The target is a phage terminase small subunit of the P27 family from Gammaproteobacteria, possibly a single domain of it: MSNEGQVAWGRLTVLLDRMGVLTEADGFALERLCDCYAEILALRDLVETQGRTYETTSTQGELVLKANPAVAMLADVDRRFKSYLIEFGLTPAARSKVQVKDDEPKEDQFAEFFG

The starting design is a 94-residue minibinder: SEFEEAKEAAKLLVEILKKNGVDVSGLEKAVKSEDEEELFDGVIEAGEELADDPNFDEILEEVAESVKEDKELRSRAAFIVILAFFLVALFRNQ

This is the structural model for those sequences.
């Protein structure tokens, strides 16, 4: 992640911690989401710099317009970002508590055996 | 439901951002939707609007304080809405 991405990451984790919503269990999801959104920003910049289309010549010598491949890549990453948000927050498998670890850990080795 | 709890978090964002003059028309529409992707499209747009606001730091802190004080916004669904909003705002504001 870039230096600018690391600053945003630090500010984000500080804010989430202050609000009492961040847990260690969420670190993987948070990193995936941050990486995904950073990619969206990079692709948006690339599309803005290069344009959404470019001109090329057909095999018959006629001018045609074609889509910049980065446009499709951006659409993919944007959809992936939303899919991650839905998976991490709205699916039944994501019902794990997001509360902080202020409570004493209750490790029960029989829970693994049963579970 | 998780979706309804996500909508409640988004409605808090609408309230605070609108009070502070941020254009939240997309998010206002999204909180009335039954589509999960549309909800997050609105949340992302709201984060981008905040990121471009000249009062970014002040408004960001007001949202964070409001979320901290709202005891009902502690589900995983509410968390992911809040996370998405701050993530987008902070990464784009740089």
């Amino acid at each position: 992640m870039s230096n600018e991405g690391q600053v945003a990451w630090g500010r984000l984790t500080v804010l989430l911690d202050r609000m009492g919503v961040l847990t260690e269990a969420d670190g993987f999801a948070l990193e995936r989401l941050c990486d995904c959104y950073a990619e969206i920003l990079a692709l948006r910049d690339l599309v803005e710099t290069q344009g959404r289309t470019y001109e090329t010549t057909s095999t018959q010598g006629e001018l045609v317009l074609k889509a910049n491949p980065a446009v499709a890549m951006l659409a993919d990453v944007d959809r992936r970002f939303k899919s991650y948000l839905i998976e991490f927050g709205l699916t039944p498998a994501a019902r794990s508590k997001v509360q902080v670890k202020d409570d004493e850990p209750k490790e029960d080795q029989f829970a693994e055996f049963f579970g | 439901s998780e979706f309804e709890e996500a909508k409640e978090a988004a409605k808090l964002l609408v309230e605070i951002l609108k009070k502070n003059g941020v254009d939240v028309s997309g998010l206002e529409k999204a909180v009335k939707s039954e589509d999960e992707e549309e909800l997050f499209d609105g949340v992302i747009e709201a984060g981008e609007e905040l990121a471009d606001d000249p009062n970014f730091d002040e408004i960001l802190e007001e949202v964070a304080e409001s979320v901290k004080e709202d005891k009902e916004l502690r589900s995983r669904a509410a968390f992911i809405v809040i996370l998405a909003f701050f993530l987008v705002a902070l990464f784009r504001n740089q």

The site is largely helical, with a hydrophobic surface that includes target L12, L15, L16, M19, L33, Y37, F81, L85 and I86. Target R11, R18, R44 and K82 add positive charge. The binder lays helix 5 along this surface, flanked by helices 3 and 4. All structures and outcomes here are model predictions, and none is an experimental result. Mutations are always in the binder, and each mutant is compared with its parent, the best design up to that point.

Carrying E48K, the binder is predicted to attach to the target less firmly. In the parent, E48 on helix 3 forms a salt bridge with target R44 and a hydrogen bond with target Y37. Lysine keeps neither and finds no lasting partner. Replacing an acid with a base beside an arginine probably turns attraction into repulsion. The starting design remains the parent.

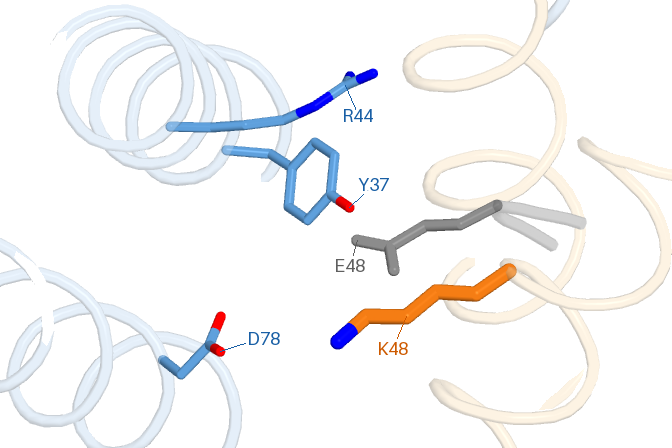
E48K with target Y37, R44 and D78; in the close-ups the old side chain is gray, the new one orange and the target's residues blue. Dashes in these pictures mark polar contacts in a single prediction; the description keeps to bonds found in a majority of the models.

Against the target, the L87I mutant is predicted to perform better than the parent. L87 on helix 5 lies against target L12, L33, C34 and Y37, and isoleucine keeps all but L12. Some polar links elsewhere also go, including the salt bridge from binder R76 to target D26, so the contacts do not explain the gain. The branched shape of isoleucine may simply fit this hydrophobic pocket better. L87I is carried forward.

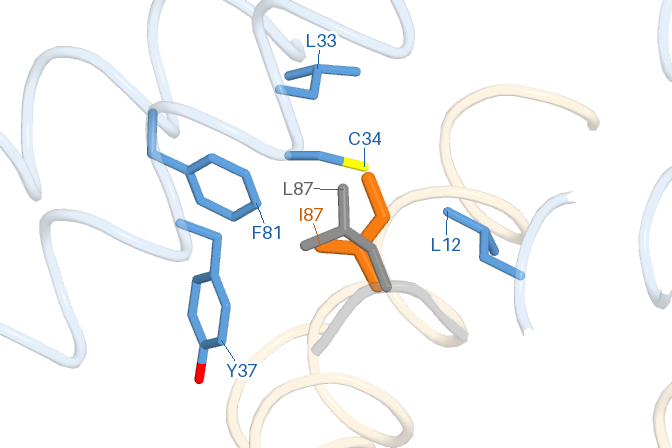
L87I with target L12, L33, C34, Y37 and F81.

In the A64E mutant, predicted recognition of the target is intact. A64 on helix 4 touches target M19, and the longer glutamate also reaches target L15 and forms a salt bridge with target R18. Binder E61 loses its own bridge to R18, however, so one acid seems merely to replace another. The mutation is not kept.

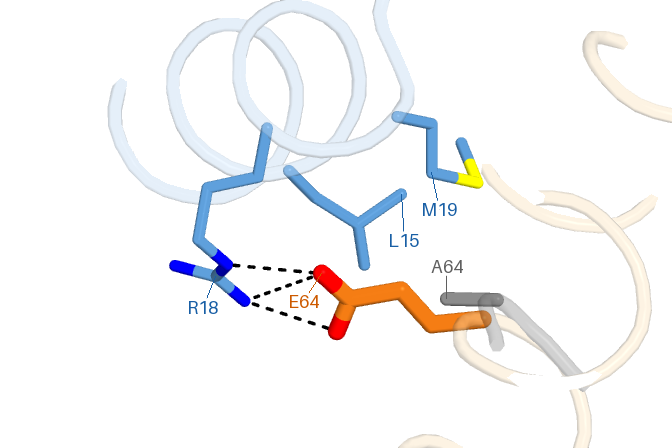
A64E with target L15, R18 and M19.

The computed effect of R76T on binding is detrimental. In the parent, R76 on helix 5 donates hydrogen bonds to the backbone of target F88 and T91. Threonine only grazes target F88, G89 and R95, and binder I80 loses touch with target F88. The short side chain probably cannot span the gap that arginine bridges, and R76 stays.

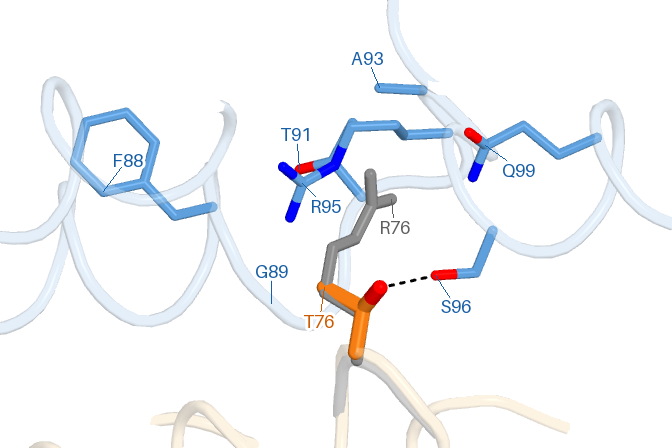
R76T with target F88, G89, T91, A93, R95, S96 and Q99.

What F3M does is leave predicted binding about as it was. Position 3 on helix 1 only brushes target L90, whether it holds phenylalanine or methionine. Exchanging hydrophobic side chains at such a marginal contact appears to matter little, and the parent is unchanged.

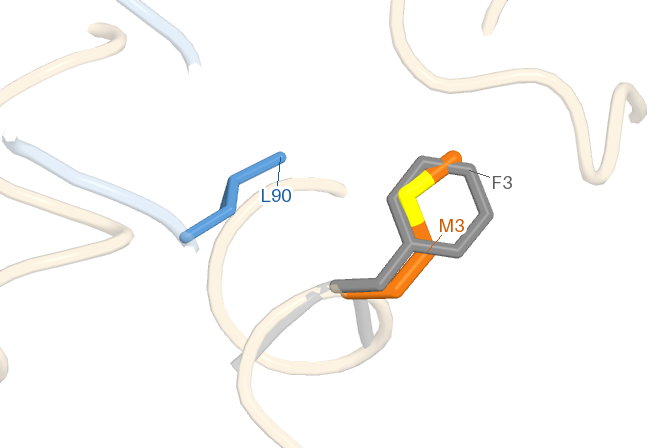
F3M with target L90.

I44V with I80R: a far worse binder by prediction. I44 on helix 3 rests on target F81, a contact the shorter valine cannot hold. I80 on helix 5 sits against target L85, F88 and G89, whereas arginine only skims target L85 and I86. Binder E2 and E36 also come away from target L90. Putting a charge into a hydrophobic patch is likely costly, but its share cannot be separated from that of I44V. Both are dropped.

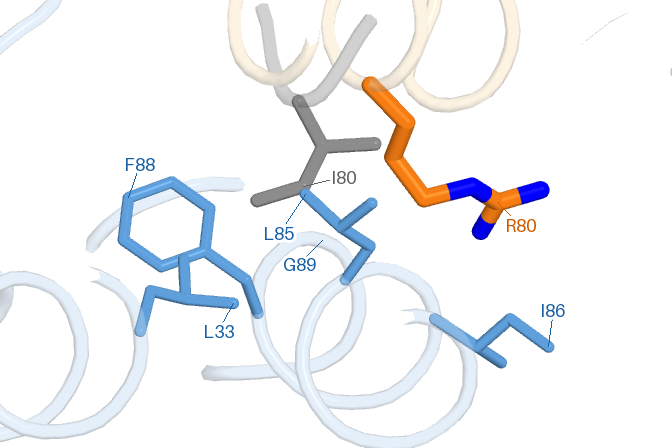
I80R with target L33, L85, I86, F88 and G89.

Carrying R76D and A84P, the binder is expected to attach far less firmly. Aspartate cannot donate the hydrogen bonds that R76 makes to the target backbone, and it touches target S96 instead. Proline still meets target L85, as A84 does, but it lacks the amide hydrogen a helix needs and may distort helix 5. Binder E36 also loses target I86 and L90. Either mutation could be responsible, and neither is kept.

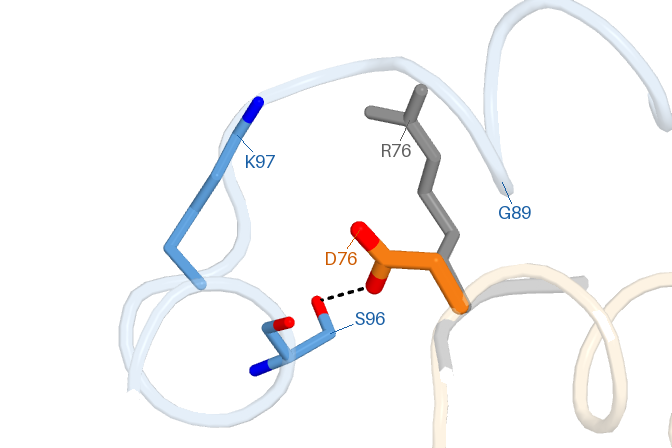
R76D with target G89, S96 and K97, the old binder laid onto the new pose.

Against the target, the N93R mutant is modelled as on par with the parent. N93, at the end of helix 5, has only a glancing contact with target R11, and arginine makes no lasting contact. The position seems too peripheral for the added charge to count. N93 stays.

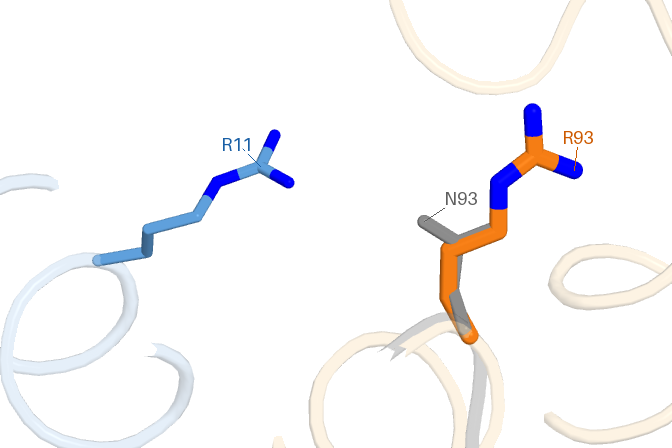
N93R with target R11.

In the mutant with E36L and R76I, predicted recognition of the target is far poorer. E36 on helix 3 lies against target I86 and L90, while leucine leaves both and just grazes target F113. Isoleucine at 76 trades the backbone hydrogen bonds for contact with target G89 and F110. Binder E2 and F40 lose target L90 too, suggesting a shifted pose. The result agrees with the earlier loss on replacing R76, though E36L may contribute. The pair is discarded.

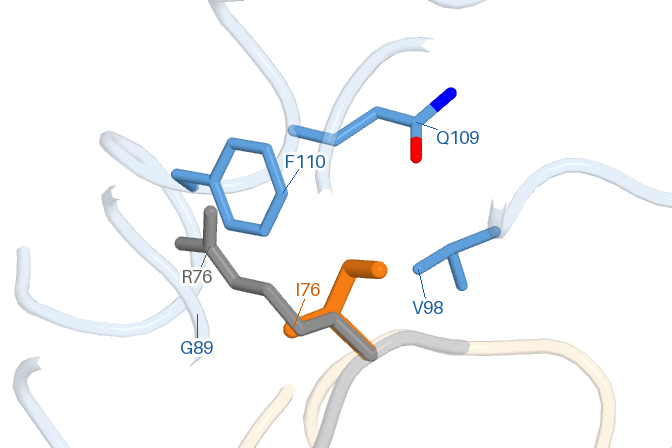
R76I with target G89, V98, Q109 and F110, the old binder laid onto the new pose.

The effect of F79Y and R92I on predicted binding is neutral. Both are on helix 5. Tyrosine keeps the contacts that F79 makes with target V21 and D26. Isoleucine removes a positive charge close to target R44 and settles against target Y37. That looks helpful chemically, but the pair brings no net gain and is not adopted.

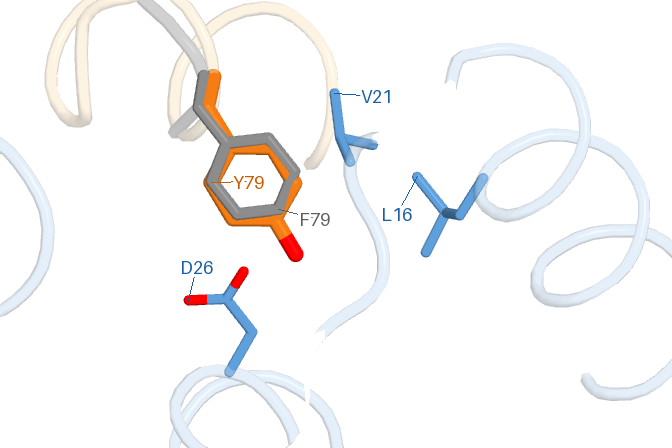
F79Y with target L16, V21 and D26.

What F56T and I80V do together is sharply reduce predicted binding. F56 on helix 4 only brushes target R11, and threonine has no lasting contact. Valine at 80 still meets target L85, F88 and G89, so the contacts give little account of the loss. Valine may fill the patch less well, or removing the aromatic ring may loosen the binder's own fold. The parent stands.

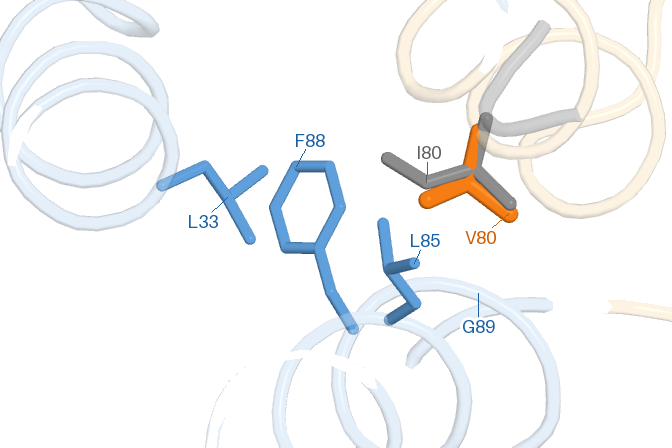
I80V with target L33, L85, F88 and G89.

A84V: a far worse binder in the prediction. Alanine and valine both touch target L85, and binder E37 even gains a salt bridge with target K82, so no lost contact explains the result. A plausible inference is that there is little room at 84, and that a branched side chain disturbs the seating of helix 5. A84 is retained.

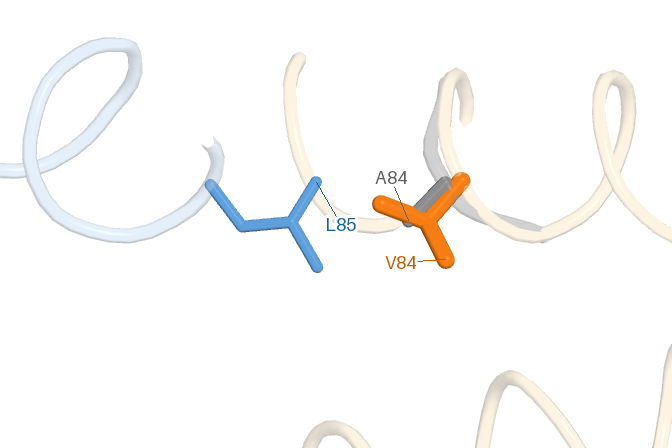
A84V with target L85.

Carrying F3W and L90D, the binder is predicted to attach much less firmly. Tryptophan gives up the faint contact between F3 and target L90. The binder's own L90, on helix 5, covers target R11, L12 and L15. Aspartate there touches target A8 and gains a salt bridge and a backbone hydrogen bond with R11, but leaves both leucines. The polar links probably fail to repay the lost hydrophobic cover, although the bulky tryptophan could also hurt. Neither mutation is kept.

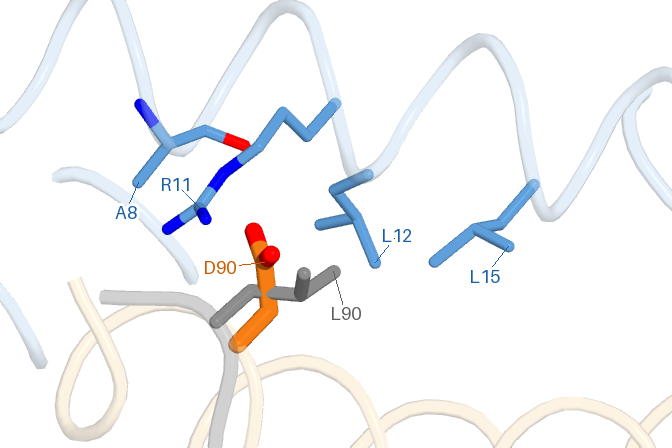
L90D with target A8, R11, L12 and L15.

Against the target, the mutant with E36V and L83I is predicted to perform better than the parent. Valine at 36 keeps target I86 and lets go of target L90, removing a charge from a hydrophobic contact. On helix 5, L83 meets target L12, L16 and L30, whereas isoleucine meets target L16 and V21. Binder I87 now reaches target L12, binder I82 touches target M19, and binder R74 hydrogen-bonds to the M19 backbone. Helix 5 may be settling more snugly, but neither mutation can be credited alone. Both join L87I in the new parent.

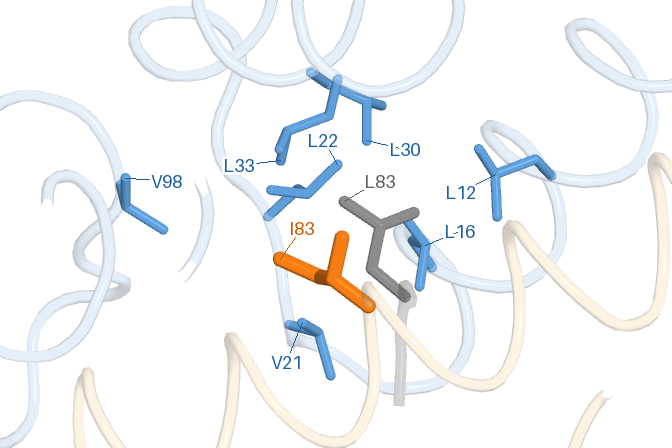
L83I with target L12, L16, V21, L22, L30, L33 and V98.

In the mutant with F56R and K71L, modelled recognition of the target is far poorer. Arginine at 56 turns a slight contact with target R11 into an encounter of like charges, and neighboring binder D57 loses its salt bridge to R11. Loop position 71 holds no target contact as either lysine or leucine. Repulsion is a plausible cause, but both mutants that remove F56 fare badly, so the ring itself may matter. Neither tests it alone, and this pair is dropped.

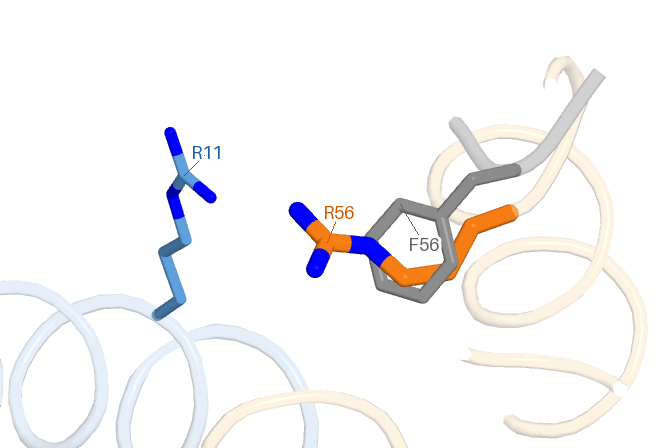
F56R with target R11.

The predicted effect of K71F and S75N on binding is detrimental. Neither loop position engages the target before or after, so any effect is presumably indirect. Binder R74 and I82 lose their hold on target M19, and binder I83 loses target V21. The altered loop may change how the start of helix 5 meets the target. The parent keeps K71 and S75.

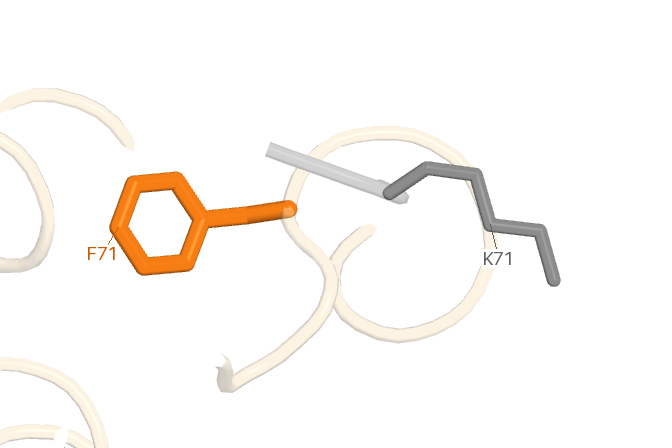
K71F, with the old binder laid onto the new pose and no target residue close enough to be drawn.

What A84N does is reduce predicted binding. Asparagine still touches target L85, but it brings a larger, polar group to a hydrophobic contact. Binder L90 loses target L15 and binder E2 loses target L90, while binder E48 gains a hydrogen bond to target Y37. Taken with the valine result, this suggests that position 84 suits a small side chain. Alanine stays.

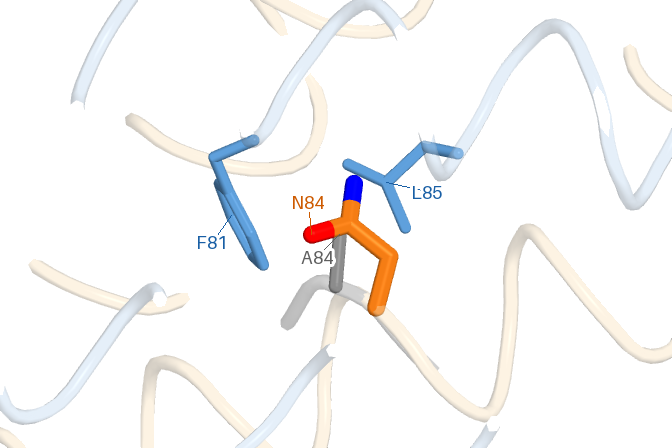
A84N with target F81 and L85.

A64E, now on the updated parent: essentially no change in predicted binding. Glutamate again adds target L15 to the M19 contact and takes over the salt bridge to target R18 from binder E61. The same exchange in both backgrounds suggests that a second acid has little to offer R18. The mutation is left out.

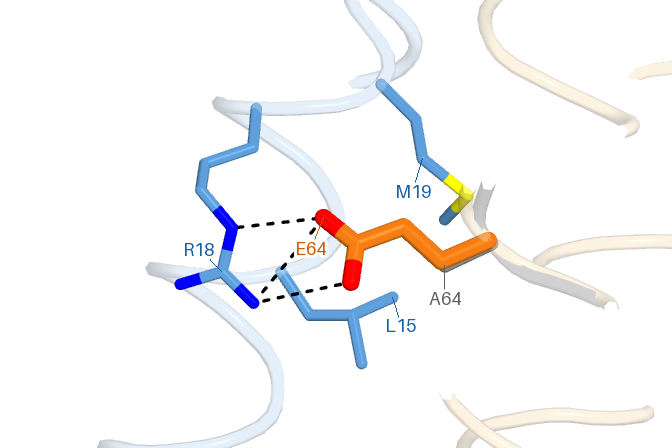
A64E with target L15, R18 and M19, the old binder laid onto the new pose.

Carrying F86L, the binder is expected to attach with about equal firmness. F86 on helix 5 lies on target L15 and M19. Leucine keeps M19 and exchanges L15 for target L12, while binder I82 loses M19. This patch appears to accept an aliphatic side chain as readily as an aromatic one. The parent is unchanged.

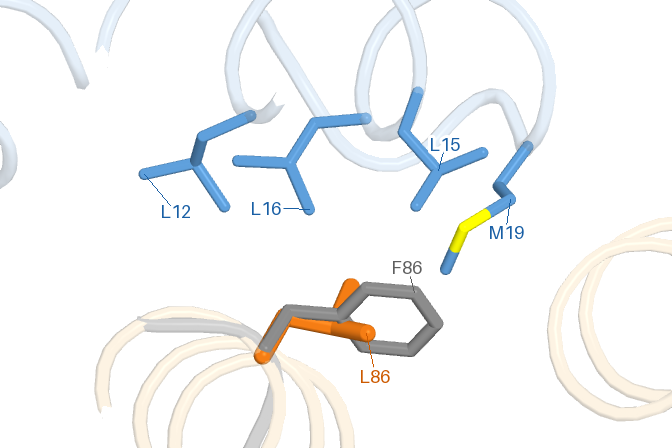
F86L with target L12, L15, L16 and M19.

The best design overall carries E36V, L83I and L87I. It is predicted to bind far better than the starting design, and its modelled interface is a confident one. Its sequence is: SEFEEAKEAAKLLVEILKKNGVDVSGLEKAVKSEDVEELFDGVIEAGEELADDPNFDEILEEVAESVKEDKELRSRAAFIVIIAFFIVALFRNQ

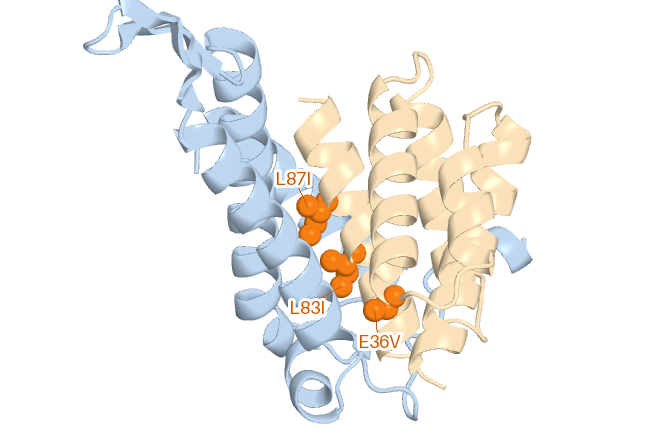
The whole final complex, with the target in pale blue, the binder in pale orange and the side chains that differ from the start as orange spheres.

For this target, the predictions favor a well-fitted hydrophobic face on binder helix 5. Isoleucine suits position 87, against target L12, L33, C34 and Y37. It also serves at 83, against target L16 and V21, where it is tested only together with V36 beside target I86. Binder I80 and a small alanine at 84 cover target L85, position 86 takes phenylalanine or leucine beside target M19, and binder L90 covers target L12 and L15. Binder F91 nestles among target residues including A8, W9, C34 and Y37, and binder F40 lies on target L85, I86 and L90, but neither is tested by mutation. Binder I44 adds a contact with target F81.

Around this core, the predictions favor an acid at 48 facing target R44, and the best design also pairs binder D41, D57 and E61 with target K82, R11 and R18. Arginine is the preferred residue at 76, near the target backbone around G89, although its hydrogen bonds do not persist in the final model.

The predictions argue against enlarging A84, shortening R76 or reversing the charge at 48. On the weaker evidence of paired mutations, they also discourage charges at 80 and 90, trimming I44 or I80, replacing F56, and placing hydrophobic residues at loop position 71. Added salt bridges bring no predicted gain in these mutants, whereas the improvements come with changes in hydrophobic shape and fit.